Nanobody design against an SRPBCC family protein

An arginine on a β-strand, with a long side chain that offers both a charge and a surface to pack against, was the most distinctive residue of this site. The target was an SRPBCC family protein from Actinomycetes, possibly one domain of it, and the binder was a 115-residue nanobody. All structures and binding outcomes here were computational predictions, and none was measured.

Target sequence: MFTLSQTSAEPVEAVWEKVSDLVGHAEGVPLQRVTSDPGPPRLGWRFTPRTAVGPLGFDDPMVVTVWEPPRRLRIEKVGRVLAGWADISLAALPEGGTRVTWQEEVVPANGALARRVRPVFDAAGKVVFGRALARILRDAG

Starting nanobody: QVQLQESGGGLVQAGGSLRLSCAVSGITDDNDLMYWYRQAPGKQRELVAIIIDEDTIAYADSAKGRFTISRDNTKNTVYLQMDNLKPEDTAVYYCNAYYGGKKYWGQGTQVTVSS

This is the structural model for those sequences.
């Protein structure tokens, strides 16, 4: 598990629109395409990023287990390759703007392998998702 | 072949309780994603509860504090305990499984709550 905390000058509702675009974030990853349930994200909504090069690839299906706009969402991985979750919360700052707290776990679904590689996954995840969040918050338009 | 069969519905007075069961067959026991939905006459089907891997459970606002989803892996059965029932809970209740990239539905069980 790793935790990110970053701030934006934008109000909570504007930051929510950017952070909660789950399909957009997943489709922004190279070699990744997304399928999802119809309609907008909501409790129980599923989406499946697939990372592939030709016929070789894997699915990373996820389900929304918390959907409380504009302040909190949580997704759980339910596939056989990767395990984990993401939990994102937004708080208004007293001086204006928004704090984003992003907690995430991404590990192999195999428990024994997960225990062995967790420190590497946590360190890499913090760097990768930290850069992604910073980019998301800068794209205020 | 995945099959889901709901049972346990019936007529109950407001304030009463029912326990619904969803018997599951054809799924490898991996604690796959399971849902309870309901559909009242003239309304769209709505989510009631989600269970993932026994430790991960979520409820719709209408169900919080009154309904409890649970799973018994030895019986391949998912339950919905419904307490303090209200006339607004009158609906056909469906269980739903997500397995192998597909959704599977049961046939539903009627719950009727009289005032």
């Amino acid at each position: 598990m790793f935790t990110l905390s970053q701030t934006s000058a934008e109000p909570v509702e504007a930051v929510w629109e950017k952070v909660s675009d789950l399909v957009g974030h997943a489709e922004g990853v190279p070699l990744q395409r997304v399928t999802s349930d119809p309609g907008p994200p909501r409790l129980g909504w599923r989406f499946t990023p697939r990372t592939a090069v030709g016929p070789l690839g894997f699915d990373d299906p996820m389900v929304v287990t918390v959907w409380e706009p504009p302040r909190r969402l949580r997704i759980e991985k339910v596939g056989r390759v990767l395990a984990g979750w993401a939990d994102i919360s937004l708080a208004a700052l007293p001086e204006g703007g928004t704090r984003v707290t992003w907690q995430e776990e991404v590990v192999p679904a195999n428990g024994a392998l997960a225990r062995r590689v967790r420190p590497v996954f946590d360190a890499a995840g913090k760097v990768v998702f930290g850069r992604a969040l910073a980019r998301i918050l800068r794209d205020a338009g | 072949q995945v099959q889901l069969q709901e049972s346990g519905g019936g007529l109950v007075q407001a304030g009463g309780s029912l326990r619904l069961s969803c018997a599951v067959s054809g799924i490898t026991d991996d604690n796959d994603l399971m849902y309870w939905y309901r559909q009242a006459p003239g309304k769209q089907r709505e989510l009631v509860a989600i269970i993932i891997d026994e430790d991960t459970i979520a409820y719709a606002d209408s169900a919080k504090g009154r309904f409890t989803i649970s799973r018994d892996n030895t019986k391949n059965t998912v339950y919905l305990q419904m307490d303090n029932l209200k006339p607004e809970d009158t609906a056909v209740y469906y269980c739903n499984a997500y397995y192998g990239g597909k959704k599977y539905w049961g046939q539903g069980t009627q719950v009727t709550v009289s005032s």

Numbering runs sequentially along each chain and follows no antibody scheme. In the starting model, the target's Arg46 was met by the binder's Leu33 and Tyr35 from CDR1 and by Tyr98 and Lys103 from CDR3. The binder's framework Leu47 and CDR2 Ile50 rested on target Leu43, while its Ile52, Thr56 and Ala58 covered a patch formed by target Thr65, Glu76 and Val78. Each candidate was built from and compared with the baseline, the best design up to that point.

1. A58D with Y98L was flagged for a large predicted loss of affinity. In the baseline, Ala58 in CDR2 lay against target Thr65, and Tyr98 in CDR3 against target Arg46. The candidate could not be placed reliably on the target, so its new contacts were unknown. A carboxylate may have been costly where a methyl group had fitted, or leucine may have covered the arginine less well than a ring. The two effects could not be separated, and neither replacement was kept.

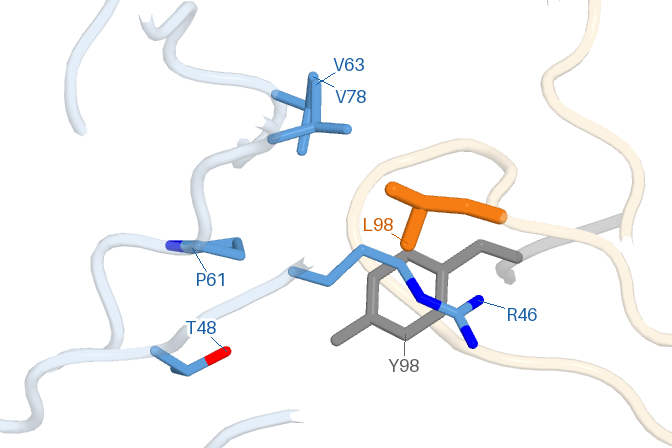
Y98L beside target Arg46, Thr48, Pro61, Val63 and Val78, with the old side chain in gray, the new one in orange and target residues in blue. Here and below, any dashes link polar atoms that lie close in one sampled model; the text counts only contacts that most of the models share.

2. With Y35Q and Y98H, the complex was predicted to be less stable. Tyr35 had packed on target Gly44 and hydrogen-bonded to its backbone and to Arg46, whereas glutamine only grazed Gly44 and Val63. His98 still lay against Arg46, though with a smaller ring. Both replacements traded aromatic surface for a more polar side chain, and either could have caused the decline. The baseline stood.

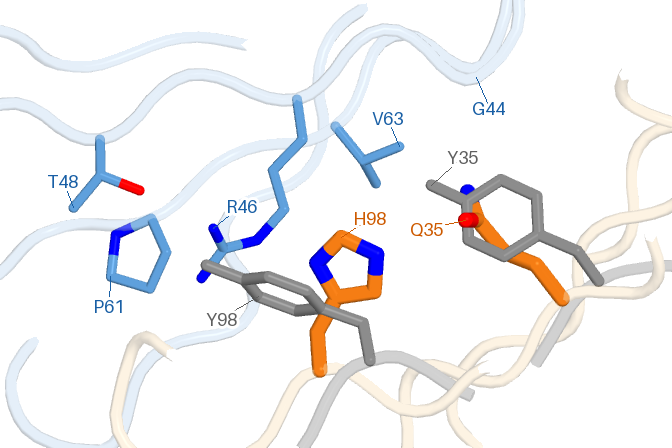
Y35Q and Y98H with target Gly44, Arg46, Thr48, Pro61 and Val63.

3. For Y99F, the predicted binding outlook was neutral. Neither tyrosine nor phenylalanine at this CDR3 position made a lasting contact with the target, so the hydroxyl apparently had little to contribute. The binder's Tyr35 picked up some packing on target Arg46, without evident benefit. Tyr99 was retained.

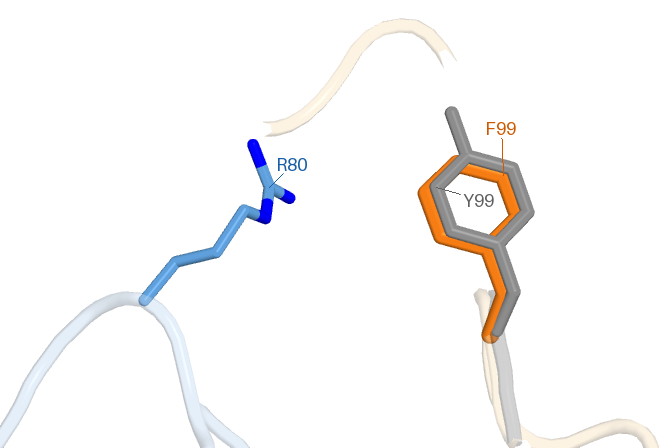
Y99F with target Arg80.

4. G101L was flagged for a predicted gain in affinity. Gly101 in CDR3 had made no consistent contact, while leucine reached target Asp59 and Pro61. A proline ring is a good nonpolar partner for leucine, and covering it plausibly extended the interface without displacing anything. Tyr35 again packed on target Arg46, but that had also happened in the neutral candidate 3, which left the leucine's own contacts as the likelier explanation. This candidate became the baseline.

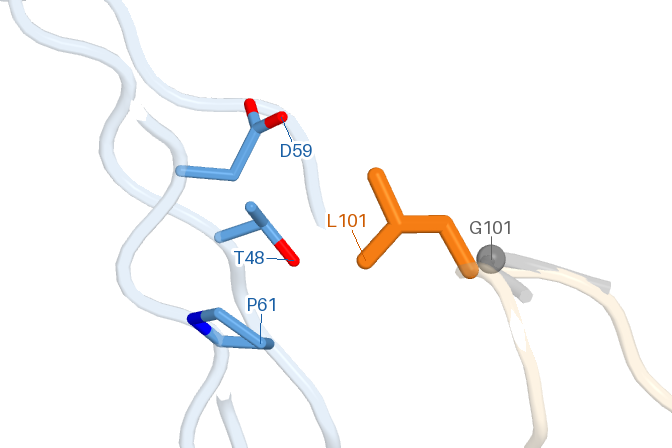
G101L with target Thr48, Asp59 and Pro61.

5. Once the binder acquired Y59E and K103Y, the modelled complex was far less stable. Position 59 in CDR2 only brushed target Leu43, before and after. Lys103 had formed a salt bridge with target Asp37 while lying against the like-charged Arg46. Tyrosine kept that packing and removed the repulsion, but offered Asp37 only a hydrogen bond. Losing the ion pair may have outweighed the relief, although the new glutamate near a nonpolar residue could also have been responsible. Both replacements were dropped.

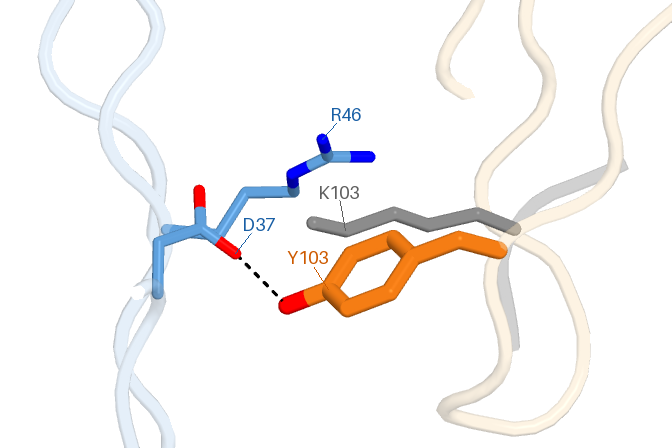
K103Y with target Asp37 and Arg46.

6. The computed outlook for D29Y with I50Y was strongly negative. Asp29 in CDR1 had formed a salt bridge with target Arg80, and Ile50 had packed on target Leu43. No dependable binding arrangement emerged for the candidate. Tyrosine at 29 could not supply the charge, and tyrosine at 50 may have been too bulky for the space beside Leu43, but neither was tested alone. The baseline was unchanged.

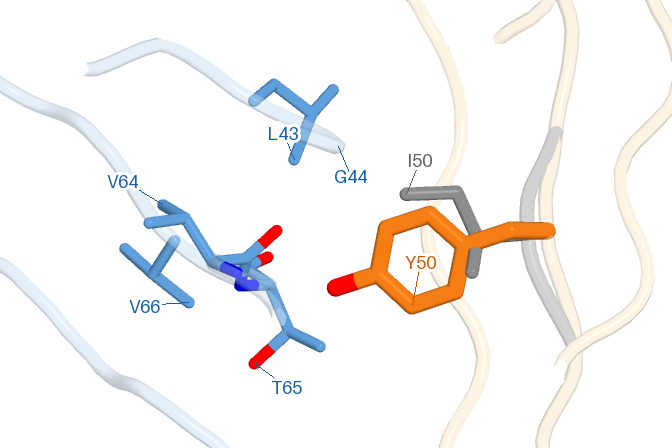
I50Y, overlaid on the earlier design's pose, with target Leu43, Gly44, Val64, Thr65 and Val66.

7. T56N with Y99H was flagged as making little difference to predicted affinity. Thr56 in CDR2 had rested on target Glu76, which asparagine only skimmed. Tyr99 had just reached target Arg80 in this baseline, and histidine made no regular contact. Both positions therefore appeared peripheral and tolerant of these polar side chains. Neither replacement was carried forward.

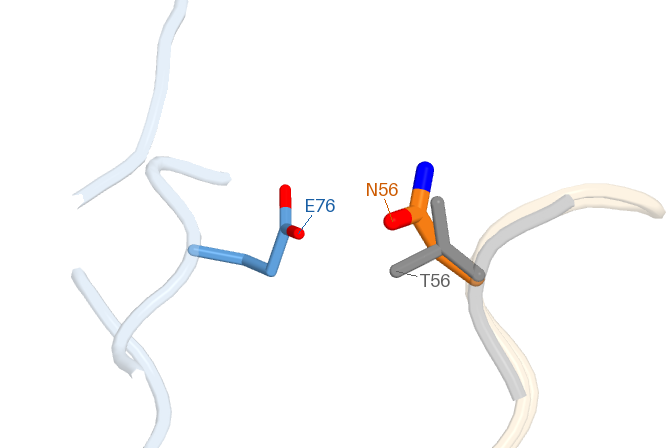
T56N with target Glu76.

8. With Y98W, the complex was expected to be more stable. In this baseline, Tyr98 had packed on target Arg46 and Val78 and hydrogen-bonded to Thr48. Tryptophan gave up that bond but kept both packing partners and added Pro61 and Met62. Nearby, the binder's framework Tyr37 gained a hydrogen bond to Arg46, and its Leu101 gained packing on Thr48. The broad indole ring suited a surface made of an arginine and nonpolar neighbors, and the wider coverage seemed to be worth more than the lost bond. Trp98 joined Leu101 in the baseline.

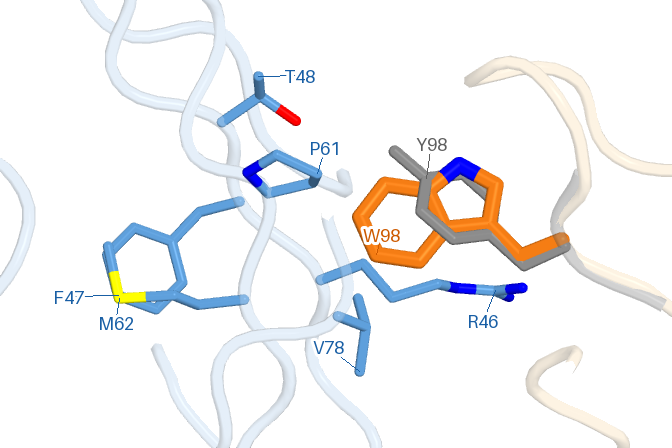
Y98W with target Arg46, Phe47, Thr48, Pro61, Met62 and Val78.

9. Y35R had a strongly negative predicted binding outlook. Tyr35 had packed on target Gly44 and Arg46 and hydrogen-bonded to the Gly44 backbone. With arginine there, the model found no convincing placement for the binder. A long, positively charged side chain next to the target's own arginine probably brought repulsion, along with the cost of burying a charge. It was not adopted.

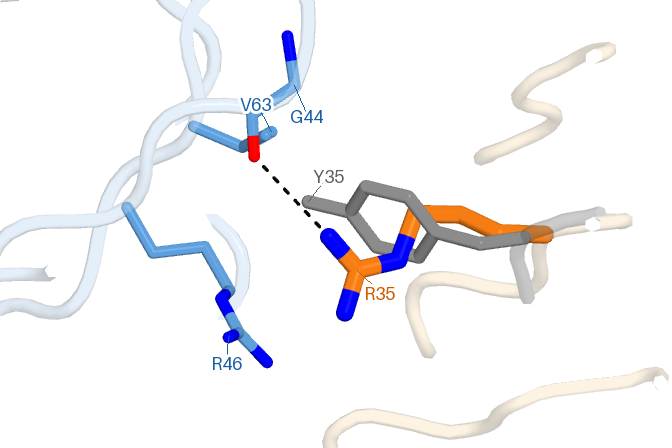
Y35R with target Gly44, Arg46 and Val63.

10. I50E with Y99H was flagged for a large loss of predicted affinity. Ile50 had lain against target Leu43, while Tyr99 had hardly reached target Arg80, and the candidate's pose was too uncertain to read. Because Y99H had been tolerated in candidate 7, on an earlier baseline, suspicion fell mainly on I50E. It would have put a carboxylate against a leucine, which offers nothing in return for the water a charge must shed. Both were discarded.

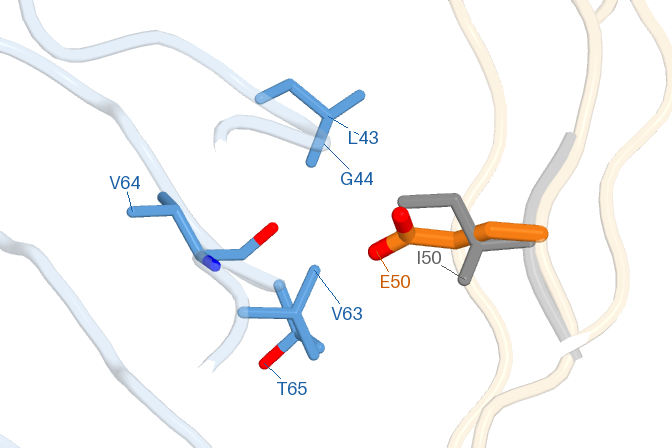
I50E, superimposed on the earlier design's pose, with target Leu43, Gly44, Val63, Val64 and Thr65.

11. When the binder took on W98D, the predicted complex became less stable. Aspartate still packed on target Arg46 and formed a salt bridge with it, but lost tryptophan's contacts with Pro61, Met62 and Val78. The binder's Tyr37 also lost its hydrogen bond to Arg46, and Leu101 came away from target Asp59 and Pro61. A complementary charge thus did not make up for the ring, which seemed to support neighboring contacts as well as its own. Trp98 stayed.

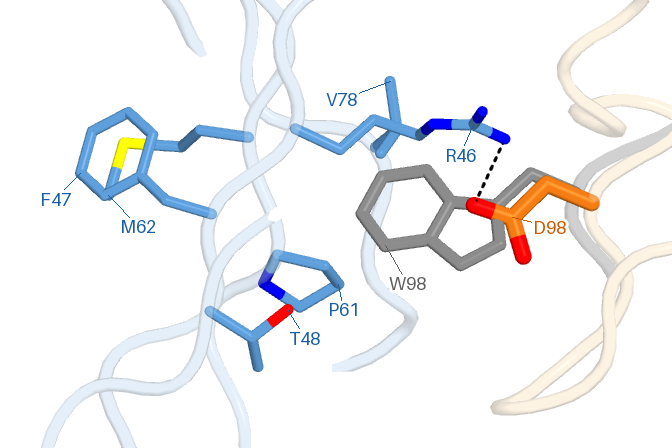
W98D with target Arg46, Phe47, Thr48, Pro61, Met62 and Val78.

12. For Y35I with T56K, the predicted binding outlook was positive. Isoleucine gave up the hydrogen bond to the target's Gly44 backbone and only lightly touched Gly44 and Arg46. Lysine made weaker contact with target Glu76 than threonine had, and no salt bridge appeared. The contacts did not explain the gain. A compact nonpolar residue at 35 or longer-range attraction between Lys56 and Glu76 might have helped, but neither replacement could be credited alone. Both entered the baseline, showing that the tyrosine's hydrogen bond was dispensable in this setting.

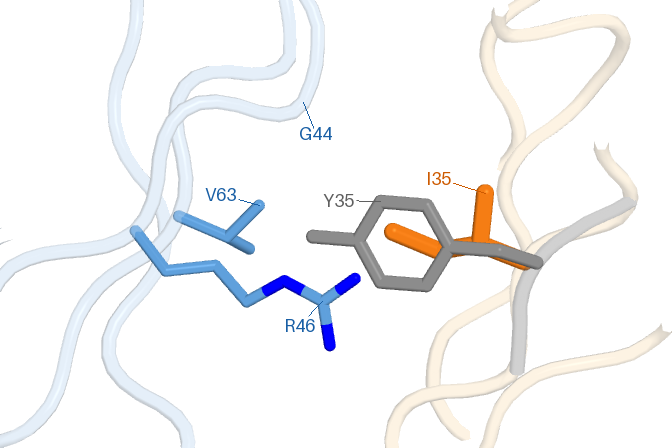
Y35I with target Gly44, Arg46 and Val63.

13. K56N with L101I was flagged for a steep predicted drop in affinity. Lys56 had been in marginal contact with target Glu76, and Leu101 had packed on target Thr48, Asp59 and Pro61. The candidate yielded no trustworthy pose. Asn56 had been tolerated in candidate 7, which pointed toward L101I: isoleucine branches closer to the backbone and may have altered the loop or missed the patch. Removing the lysine's charge could also have contributed. The baseline was kept.

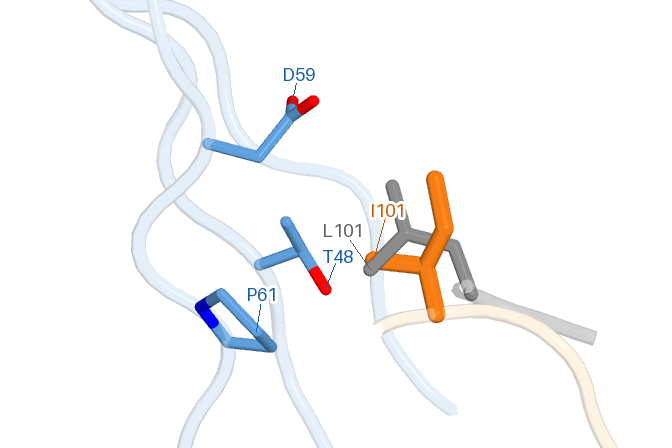
L101I, placed on the earlier design's pose, with target Thr48, Asp59 and Pro61.

14. With I35V and L101D, the complex was computed to be less stable. Valine lost the faint contact with target Gly44 and only grazed Arg46. Aspartate held none of leucine's contacts with target Thr48, Asp59 and Pro61. Position 101 was the likelier cause, since it lost nonpolar packing and brought a negative charge toward Asp59, though the valine's share was unknown. Neither replacement was retained.

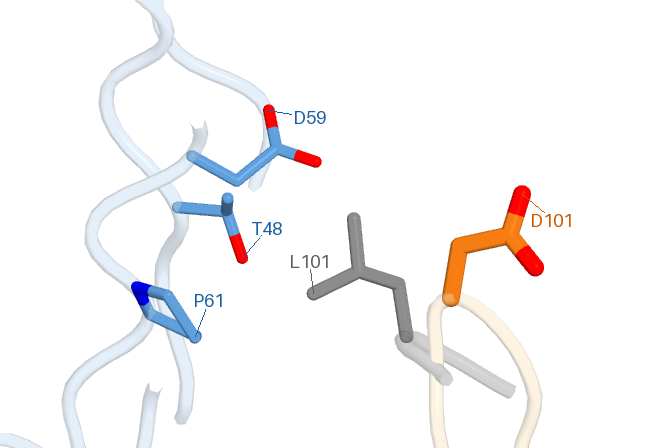
L101D with target Thr48, Asp59 and Pro61.

15. The modelled binding outlook for I50V was negative. Isoleucine had packed on target Leu43, whereas valine, one carbon smaller, lost that contact and only brushed Gly44. As a lone replacement that stayed nonpolar, it suggested that position 50 needed enough reach as well as the right chemistry. Ile50 remained.

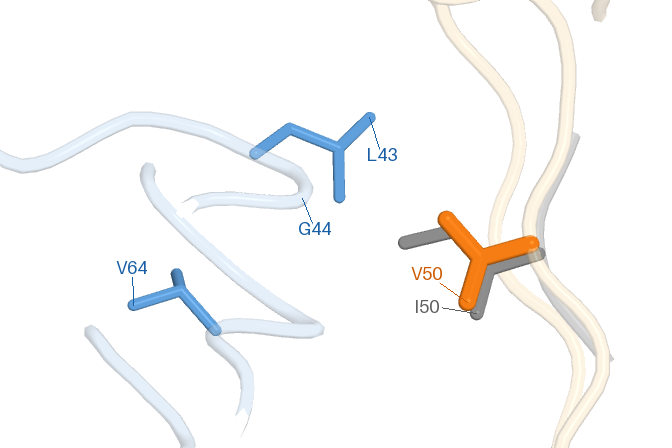
I50V with target Leu43, Gly44 and Val64.

The best design overall was candidate 12, carrying Y35I, T56K, Y98W and G101L. It was predicted to bind far better than the starting nanobody, and its interface was modelled with confidence.

Final nanobody: QVQLQESGGGLVQAGGSLRLSCAVSGITDDNDLMIWYRQAPGKQRELVAIIIDEDKIAYADSAKGRFTISRDNTKNTVYLQMDNLKPEDTAVYYCNAWYGLKKYWGQGTQVTVSS

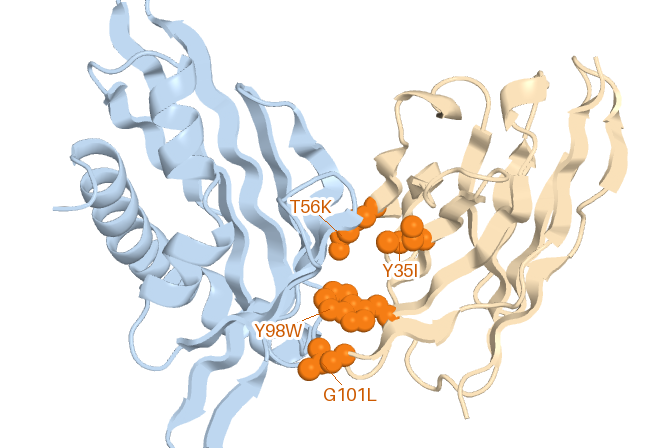
The whole final complex, with the target in pale blue, the binder in pale orange and side chains that differ from the start as orange spheres.

The predictions favored a binder that surrounded target Arg46 with packing and neutral hydrogen bonds. In the final model, the binder's Leu33, Trp98 and Lys103 lay against it, while Tyr37 and Asn96 hydrogen-bonded to it. Position 98 did best with a large aromatic ring that also covered target Pro61 and Val78, and position 101 with leucine across target Thr48, Asp59 and Pro61. On the other side, isoleucine was preferred at 50, joining binder Leu47 on target Leu43. Binder Ile52, on target Glu76 and Val78, completed that face with Ala58 on target Thr65, although Leu33, Leu47 and Ile52 were never varied.

The clearest things to avoid, according to the predictions, were arginine at binder position 35, aspartate in place of Trp98 and a shorter side chain at 50. Paired replacements also cautioned against acids at 50, 58 and 101, tyrosine at 50, isoleucine at 101 and loss of the salt bridges from binder Lys103 to target Asp37 and binder Asp29 to target Arg80. Ile35 and Lys56 were supported only as a pair, and position 99 appeared the most forgiving.